A tryptophan lay on one strand of the binding site, in a surface that it shared with glutamines, a histidine and several aliphatic side chains. It belonged to the target, a DUF1573 domain-containing protein from Thermonema, against which a nanobody was varied by a script. All structures and effects on binding were predicted rather than measured, and they may be mistaken.

The target sequence was: MRILLLAIGGLWGLLFHAKAQGRLVFSDSTYQLPHPLKKGQTAEVLLQCTNTGDAPVVIWQVQSSCYCVVSKKPTQAIAPGDSAYIQVSIQSEGLPTGPFRRHLLVISDAFPPEQLLCIEGVVEEKQ

The starting nanobody was: QVQLVETGGGLVQAGGSLRLSCAASGNTSGIILYGWYRQAPGKQRELVAAILNDGNDYYADSVQGRFTISRDNAKNAVYLQMNSLTPEDTAVYFCNAVKWDDDDGSKLDDYWGQGTQVTVSS

Backbone model:
Amino acid sequence: MRILLLAIGGLWGLLFHAKAQGRLVFSDSTYQLPHPLKKGQTAEVLLQCTNTGDAPVVIWQVQSSCYCVVSKKPTQAIAPGDSAYIQVSIQSEGLPTGPFRRHLLVISDAFPPEQLLCIEGVVEEKQ
Amino acid sequence: QVQLVETGGGLVQAGGSLRLSCAASGNTSGIILYGWYRQAPGKQRELVAAILNDGNDYYADSVQGRFTISRDNAKNAVYLQMNSLTPEDTAVYFCNAVKWDDDDGSKLDDYWGQGTQVTVSS
Repeated sequence: MRILLLAIGGLWGLLFHAKAQGRLVFSDSTYQLPHPLKKGQTAEVLLQCTNTGDAPVVIWQVQSSCYCVVSKKPTQAIAPGDSAYIQVSIQSEGLPTGPFRRHLLVISDAFPPEQLLCIEGVVEEKQ
Repeated sequence: QVQLVETGGGLVQAGGSLRLSCAASGNTSGIILYGWYRQAPGKQRELVAAILNDGNDYYADSVQGRFTISRDNAKNAVYLQMNSLTPEDTAVYFCNAVKWDDDDGSKLDDYWGQGTQVTVSS
């Protein structure tokens, strides 16, 4: 796994300045569920990201803030210019009724290596 | 609520080795990852290596194959073994820890040590 570092000093500085670097850009830093989630239901969300850098990016891990939010990351590197998805399942049983907000930490070999995403929505009682 | 203290820096000749240690104390439960960063004068701080809570480790290209991150959970300690050092590795090295601040993950906390100087002479 590779992490590209900013240039330091002398001849090394020139080499680092020219080094390829991956960058992940997410379509939204906060994703709003389009519909309320009824207790007992699971919502499926695709979070799109694009590698806008000039080196491949590997997503190492996606950590969620609770067991009620489960994610599935791409396993292959994302080539420069390509897009990929993080699939997220949101289980209403682990969420309080009413508005909710939960976070995902995306950890990769891109710069910056740590990116925080937010998912928001509303849980409704069963009828 | 997490304190990090680095040790093991110093002066070493090119081609030599150093082992950095980071002692973690306080509320260390829930730490997602430990990282080693470095900062040379006039440069931005850069990630060198990271070890995640699942045991996977990751390295910057410039140190791949030369540096090894490891941890000892019983001692709450993280190590960076640095081999085949070059003058370009000269920097202040910082230990970093990242954790969720509460159960719903509304916040992330970063914790940093004060740093330890590594100087590699040619």

Residues were numbered sequentially along each chain, not by an antibody scheme. Every substitution was made in the nanobody, and each trial was compared with the best design so far, termed the template.

Trial 1 changed Leu52 to Phe in CDR2, where the leucine lay against the target's Gln61 and Ile107. Predicted affinity increased greatly, and the variant became the template. The ring kept both partners and probably covered them more fully. Elsewhere, the binder's Ala50 and Tyr58 made new contacts with target Trp60, and its Gln44 reached target Phe111, although its Asn53 lost a hydrogen bond to target Gln63.

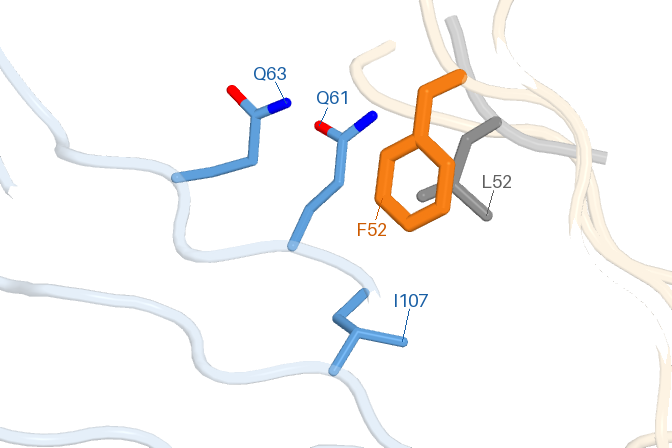
Leu52 to Phe, with the old side chain in gray, the new one in orange, and target Gln61, Gln63 and Ile107 in blue. Only one of the repeated predictions is pictured each time, with dashes for its possible hydrogen bonds; the text follows the consensus of the predictions, so the two can differ.

Trial 2 combined Leu33 to Val in CDR1 with Gly105 to Asp in CDR3. The leucine had touched target Ile107, and the glycine backbone had hydrogen-bonded to target His103. A large decrease in predicted affinity followed. Valine still reached Ile107, but aspartate lost the hydrogen bond and only grazed the target. Either substitution could have been responsible.

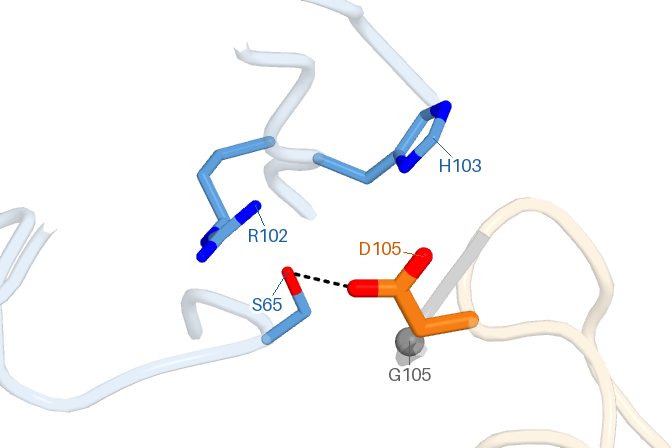
Gly105 to Asp beside target Ser65, Arg102 and His103.

Trial 3 introduced Phe52 to Met, Tyr58 to Asp and Ser106 to Gln. Phe52 had rested on target Gln61 and Ile107, Tyr58 had lain against and hydrogen-bonded to target Trp60 and Gln61, and Ser106 had brushed target His103. Predicted affinity decreased sharply, and no reliable binding arrangement emerged. Removing two CDR2 rings at once was a plausible cause, though no substitution was isolated.

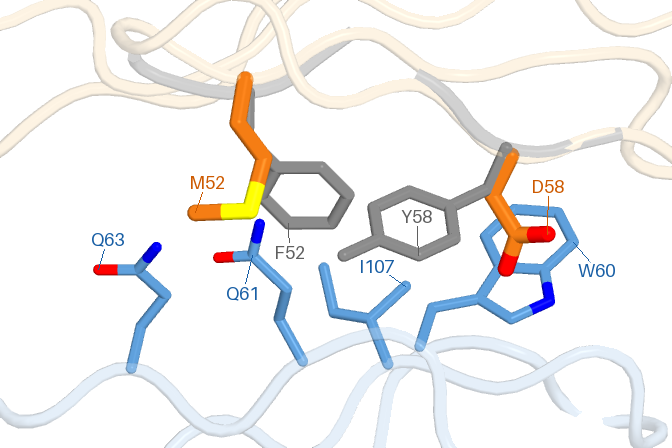
Tyr58 to Asp and Phe52 to Met, overlaid on the earlier pose, with target Trp60, Gln61, Gln63 and Ile107.

In trial 4, Tyr58 to Val accompanied Tyr59 to Leu and Asp110 to Tyr. Tyr58 had engaged target Trp60 and Gln61, Tyr59 had scarcely reached that tryptophan, and Asp110 had sat near the like charge of target Glu114. The set greatly decreased predicted affinity. Valine touched Trp60 without hydrogen bonds, the other new residues made little or no contact, and the binder's Leu33 and Ala50 lost their packing. These losses apparently outweighed any relief of charge repulsion.

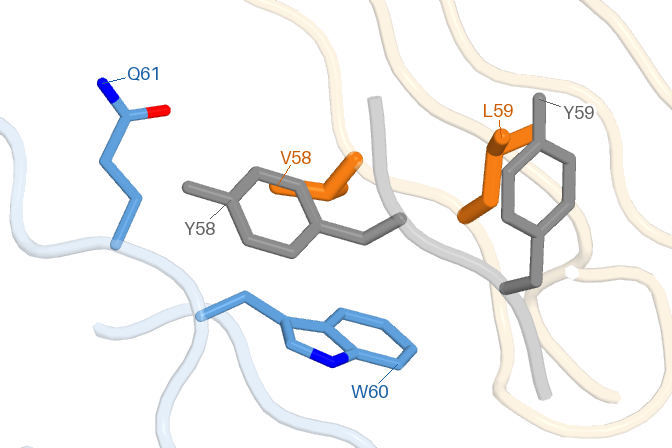
Tyr58 to Val and Tyr59 to Leu near target Trp60 and Gln61.

Trial 5 tested Gly105 to Lys, at the residue whose backbone bonded to target His103. Predicted affinity decreased steeply, and the nanobody could not be placed with confidence. A positive side chain may have been unwelcome near target Arg102, but no contacts were available to confirm this.

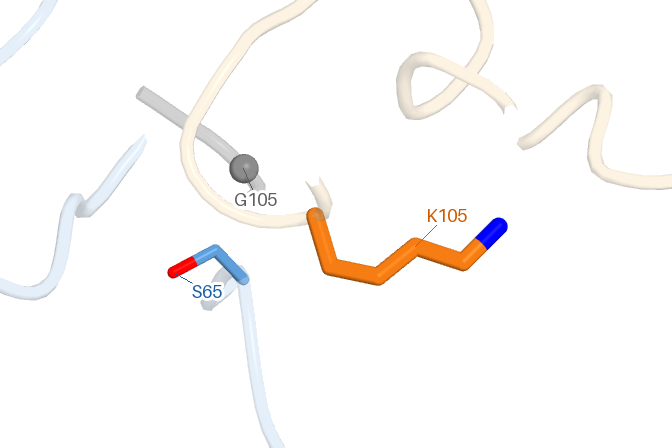
Gly105 to Lys, overlaid on the earlier pose, with target Ser65.

Trial 6 changed Tyr58 to Trp, replacing the residue that hydrogen-bonded to target Gln61 and the backbone of target Trp60. The decrease in predicted affinity was large, and the pose became uncertain. The bulkier indole may not have fitted the space that the phenol had occupied.

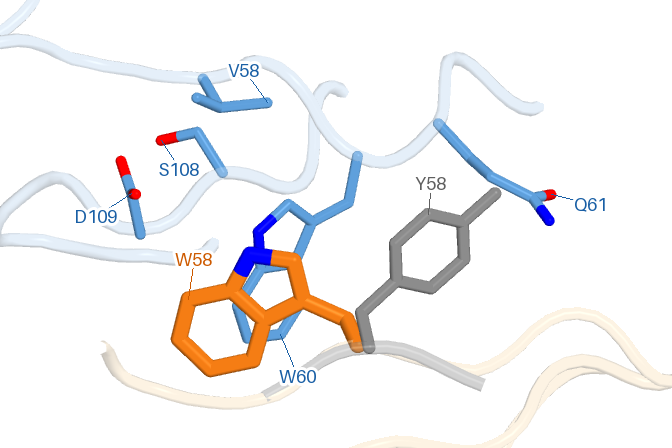
Tyr58 to Trp, overlaid on the earlier pose, with target Val58, Trp60, Gln61, Ser108 and Asp109.

Trial 7 altered CDR3 through Trp100 to Phe, Gly105 to Glu and Lys107 to Pro. The tryptophan had spanned target Ser64, Ser65, His103, Leu105 and Leu116, with a hydrogen bond to the Ser64 backbone. The glycine had bonded to His103, while the lysine had no steady partner. Predicted affinity increased, and all three substitutions entered the template. Phenylalanine gave up the hydrogen bond but extended its packing to target Gln63 and Leu104, and proline settled against target His103 and Leu116. The new glutamate made no lasting contact, while framework Glu46 gained a salt bridge to target Lys19. A stiffer, better-packed loop was a likely explanation, with the credit belonging to the set.

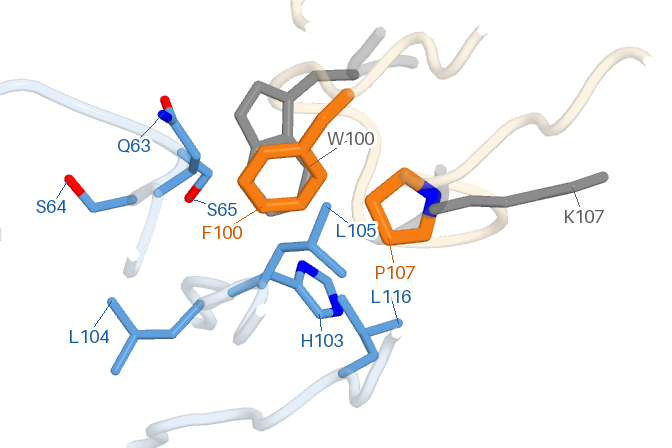
Trp100 to Phe and Lys107 to Pro with target Gln63, Ser64, Ser65, His103, Leu104, Leu105 and Leu116.

Trial 8 changed Pro107 to Leu, where the proline met target His103 and Leu116. This strongly decreased predicted affinity and left no dependable pose. Since leucine is also nonpolar, the result suggested that proline's compact shape or its restraint of the backbone mattered.

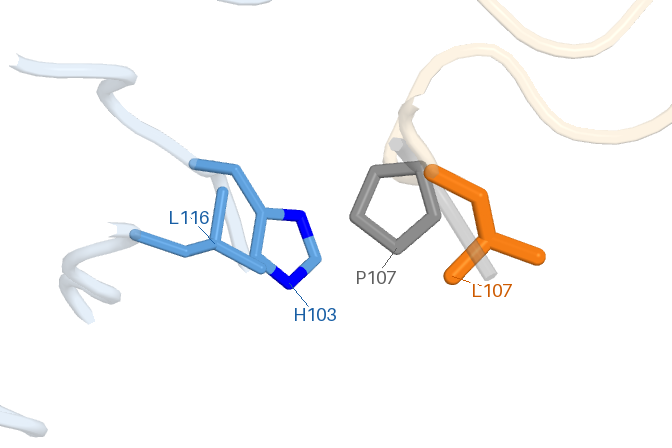
Pro107 to Leu, overlaid on the earlier pose, with target His103 and Leu116.

Trial 9 brought together Phe52 to Leu, Asp101 to Ser and Leu108 to Gly. On the target, the phenylalanine had covered Gln61 and Ile107, the aspartate had grazed Ser65, and the leucine had touched Leu105. Predicted affinity decreased greatly, with no convincing complex. Reversing the substitution of trial 1 probably contributed, although the other two may have added to the loss.

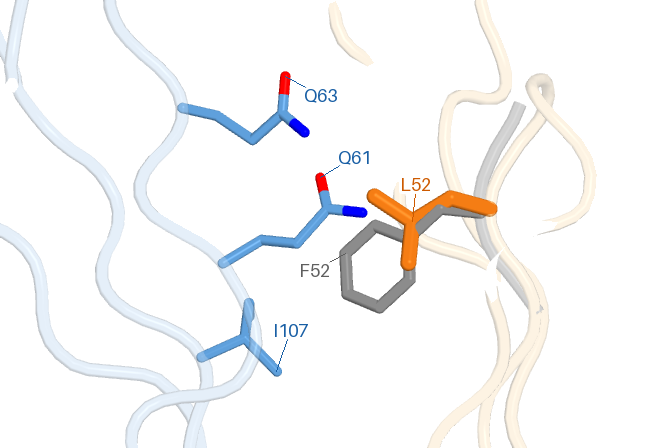
Phe52 to Leu, overlaid on the earlier pose, with target Gln61, Gln63 and Ile107.

In trial 10, Asp54 to His replaced a CDR2 residue that hydrogen-bonded to target Gln61. A steep decrease in predicted affinity resulted, and the binding geometry was unresolved. The larger imidazole may have been difficult to accommodate in this part of the loop.

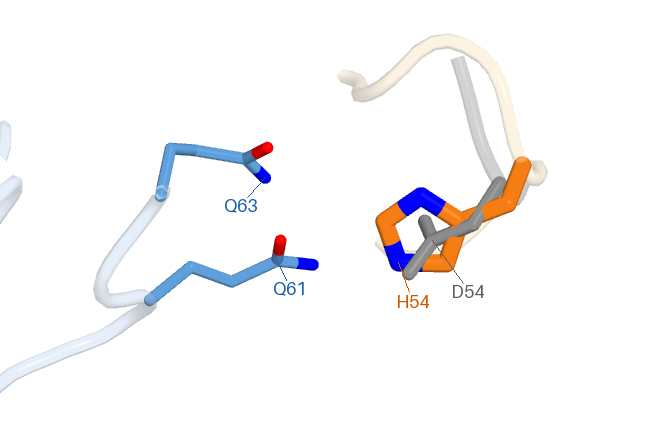
Asp54 to His, overlaid on the earlier pose, with target Gln61 and Gln63.

Trial 11 paired Ile32 to Val with Val98 to Trp. The isoleucine had leaned on target Gln63, whereas Val98 had only just reached target Leu105 and Glu114. The pair increased predicted affinity and was carried forward. Val32 kept its partner, and Trp98 lay across target Leu105, Glu114 and Leu116, plausibly filling spare room, although its effect was not isolated. The binder's Tyr37, Asp104 and Glu105 gained contacts with target Glu114, Arg102 and Phe100, respectively, while its own Phe100 withdrew from target His103, Leu104 and Leu105.

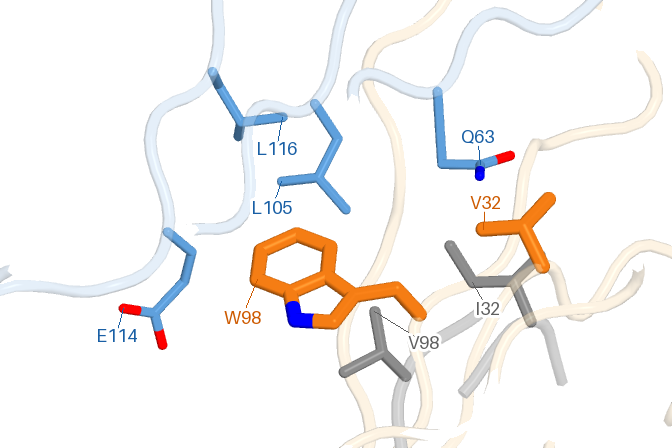
Val98 to Trp and Ile32 to Val with target Gln63, Leu105, Glu114 and Leu116.

Trial 12 changed Phe52 to Ala, at a ring that now covered target Gln61, Gln63 and Ile107. Predicted affinity decreased. Alanine reached only Gln61, and framework Tyr37 lost contact with target Pro113. A methyl group seemed too small for this patch.

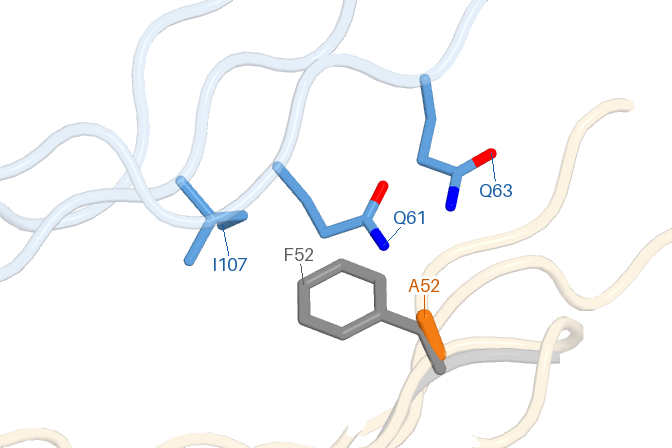
Phe52 to Ala with target Gln61, Gln63 and Ile107.

Trial 13 examined Tyr58 to Gly, where the tyrosine still lay against and bonded to target Trp60 and Gln61. Predicted affinity was essentially unchanged, and the template was retained. Glycine only skimmed Trp60, but the binder's Phe52 gained contact with that tryptophan while leaving target Gln63, which may have compensated.

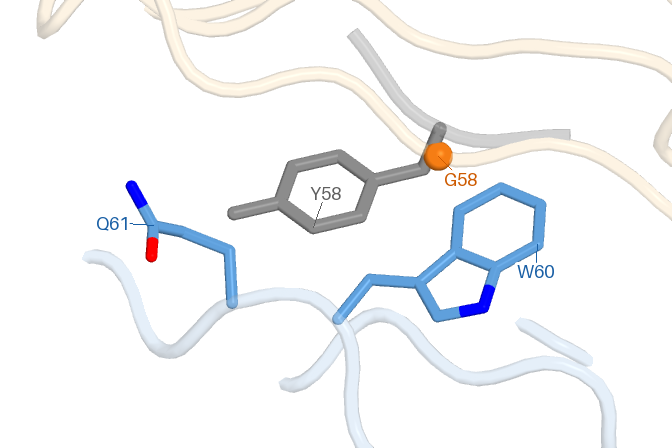
Tyr58 to Gly beside target Trp60 and Gln61.

In trial 14, Leu108 to Pro replaced a CDR3 side chain resting on target Leu105 and Leu116. An increase in predicted affinity made this the new template. Proline contacted target His103 and Leu116, and the binder's Phe100 regained target His103 and Leu105. The consecutive prolines probably held the loop in a shape suited to these strands.

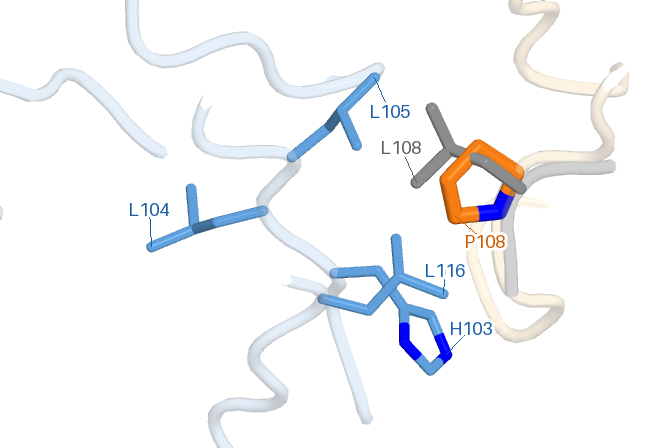
Leu108 to Pro with target His103, Leu104, Leu105 and Leu116.

Trial 15 applied Tyr58 to Gly to this template, in which the tyrosine had the same ties to target Trp60 and Gln61. Predicted affinity held about level, and the substitution was not adopted. Glycine made little contact, but the binder's Phe52 and Asn56 engaged Trp60, again suggesting compensation. Its Trp98 and Phe100 lost target Leu116 and Leu105, respectively, and its Asp61 approached the like charge of target Asp109, without evident net cost.

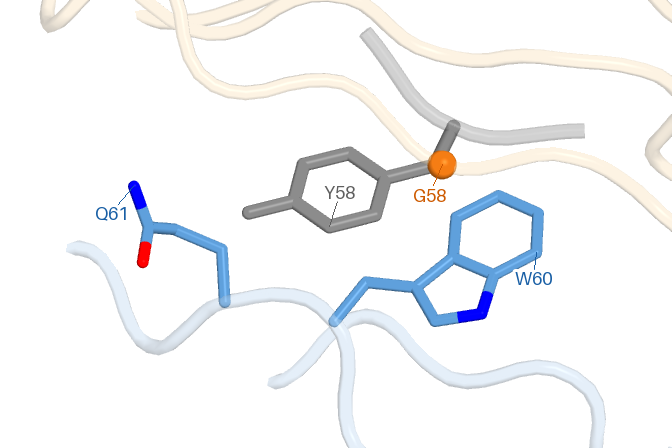
Tyr58 to Gly with target Trp60 and Gln61.

Trial 16 combined Phe100 to Pro, Asp104 to Asn and Pro107 to Phe. On the target, the phenylalanine had covered Gln63 through Ser65, His103 and Leu105; the aspartate had formed a hydrogen bond with Ser65 and a salt bridge with Arg102; and the proline had touched His103. Predicted affinity decreased sharply, and no trustworthy pose remained. A ring, a charge and the placement of a proline had changed together, so the cause could not be assigned.

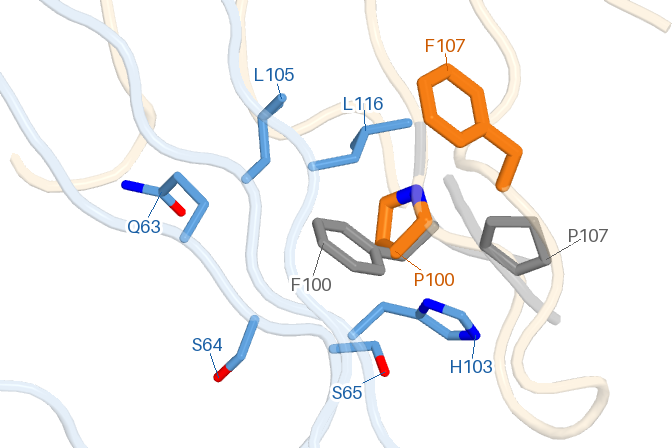
Phe100 to Pro and Pro107 to Phe, overlaid on the earlier pose, with target Gln63, Ser64, Ser65, His103, Leu105 and Leu116.

Trial 17 changed Asp54 to Ser, at the hydrogen bond to target Gln61. There was no appreciable change in predicted affinity, so the template kept aspartate. Serine hardly reached Gln61, implying that the bond was dispensable and that histidine had more likely been penalized for its bulk. The binder's Asp104 also traded its salt bridge with target Arg102 for further contact with target Ser65.

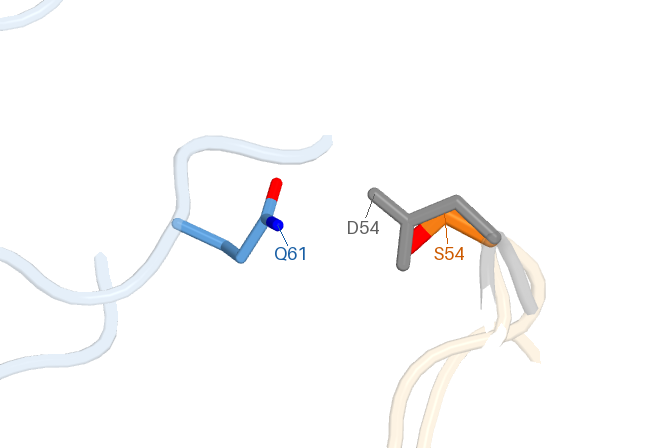
Asp54 to Ser beside target Gln61.

Trial 18 introduced Ala50 to Asn, Tyr58 to Phe and Pro107 to Lys. The alanine had touched target Trp60, the tyrosine target Trp60 and Gln61, and the proline target His103. Predicted affinity decreased, and the nanobody adopted a different pose. Asparagine hydrogen-bonded to target Gln63, phenylalanine lay on target Gln63 and Ser64, and lysine brushed target Ser29. Losing the proline may have contributed, as in trial 8, but the rearrangement obscured individual effects.

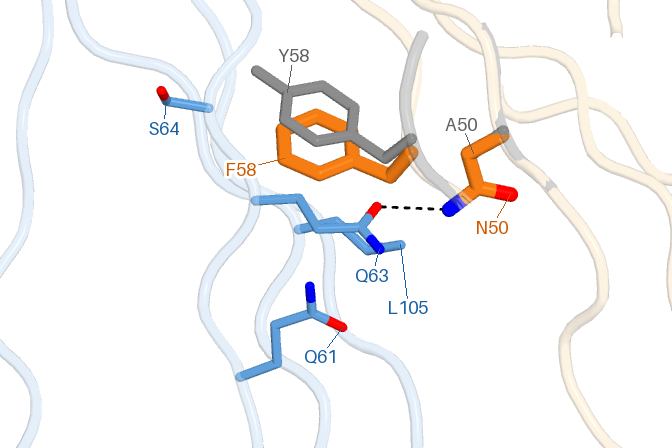
Tyr58 to Phe and Ala50 to Asn, with the old binder overlaid on the new pose, near target Gln61, Gln63, Ser64 and Leu105.

The best design was therefore that of trial 14, whose predicted affinity was greatly increased over the start. It carried Ile32 to Val, Leu52 to Phe, Val98 to Trp, Trp100 to Phe, Gly105 to Glu, Lys107 to Pro and Leu108 to Pro.

Its sequence was: QVQLVETGGGLVQAGGSLRLSCAASGNTSGIVLYGWYRQAPGKQRELVAAIFNDGNDYYADSVQGRFTISRDNAKNAVYLQMNSLTPEDTAVYFCNAWKFDDDDESPPDDYWGQGTQVTVSS

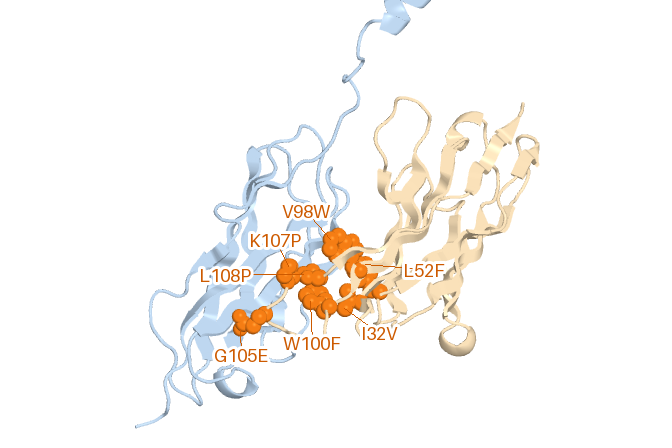
The final complex, with the target in pale blue, the binder in pale orange, and side chains that differ from the start as orange spheres.

Overall, the predictions favored aromatic rings and prolines laid across the target's strands. The clearest single-substitution evidence supported the binder's Phe52, over target Gln61, Gln63 and Ile107, and its Pro107 and Pro108, which together met target His103 and Leu116. The binder's Trp98 and Phe100 covered the surface around target Leu105, although each was favored only in combination. Around this core, its acidic Asp104 and Glu105 paired with target Arg102, and framework Tyr37, Gln44 and Leu47 engaged the stretch from target Phe111 to Glu114. Hydrogen bonds from binder positions 54 and 58 appeared replaceable, since serine and glycine, respectively, were tolerated. The predictions argued against enlarging those two residues to histidine and tryptophan, shrinking Phe52, placing lysine at binder position 105, or exchanging Pro107 for a more flexible residue.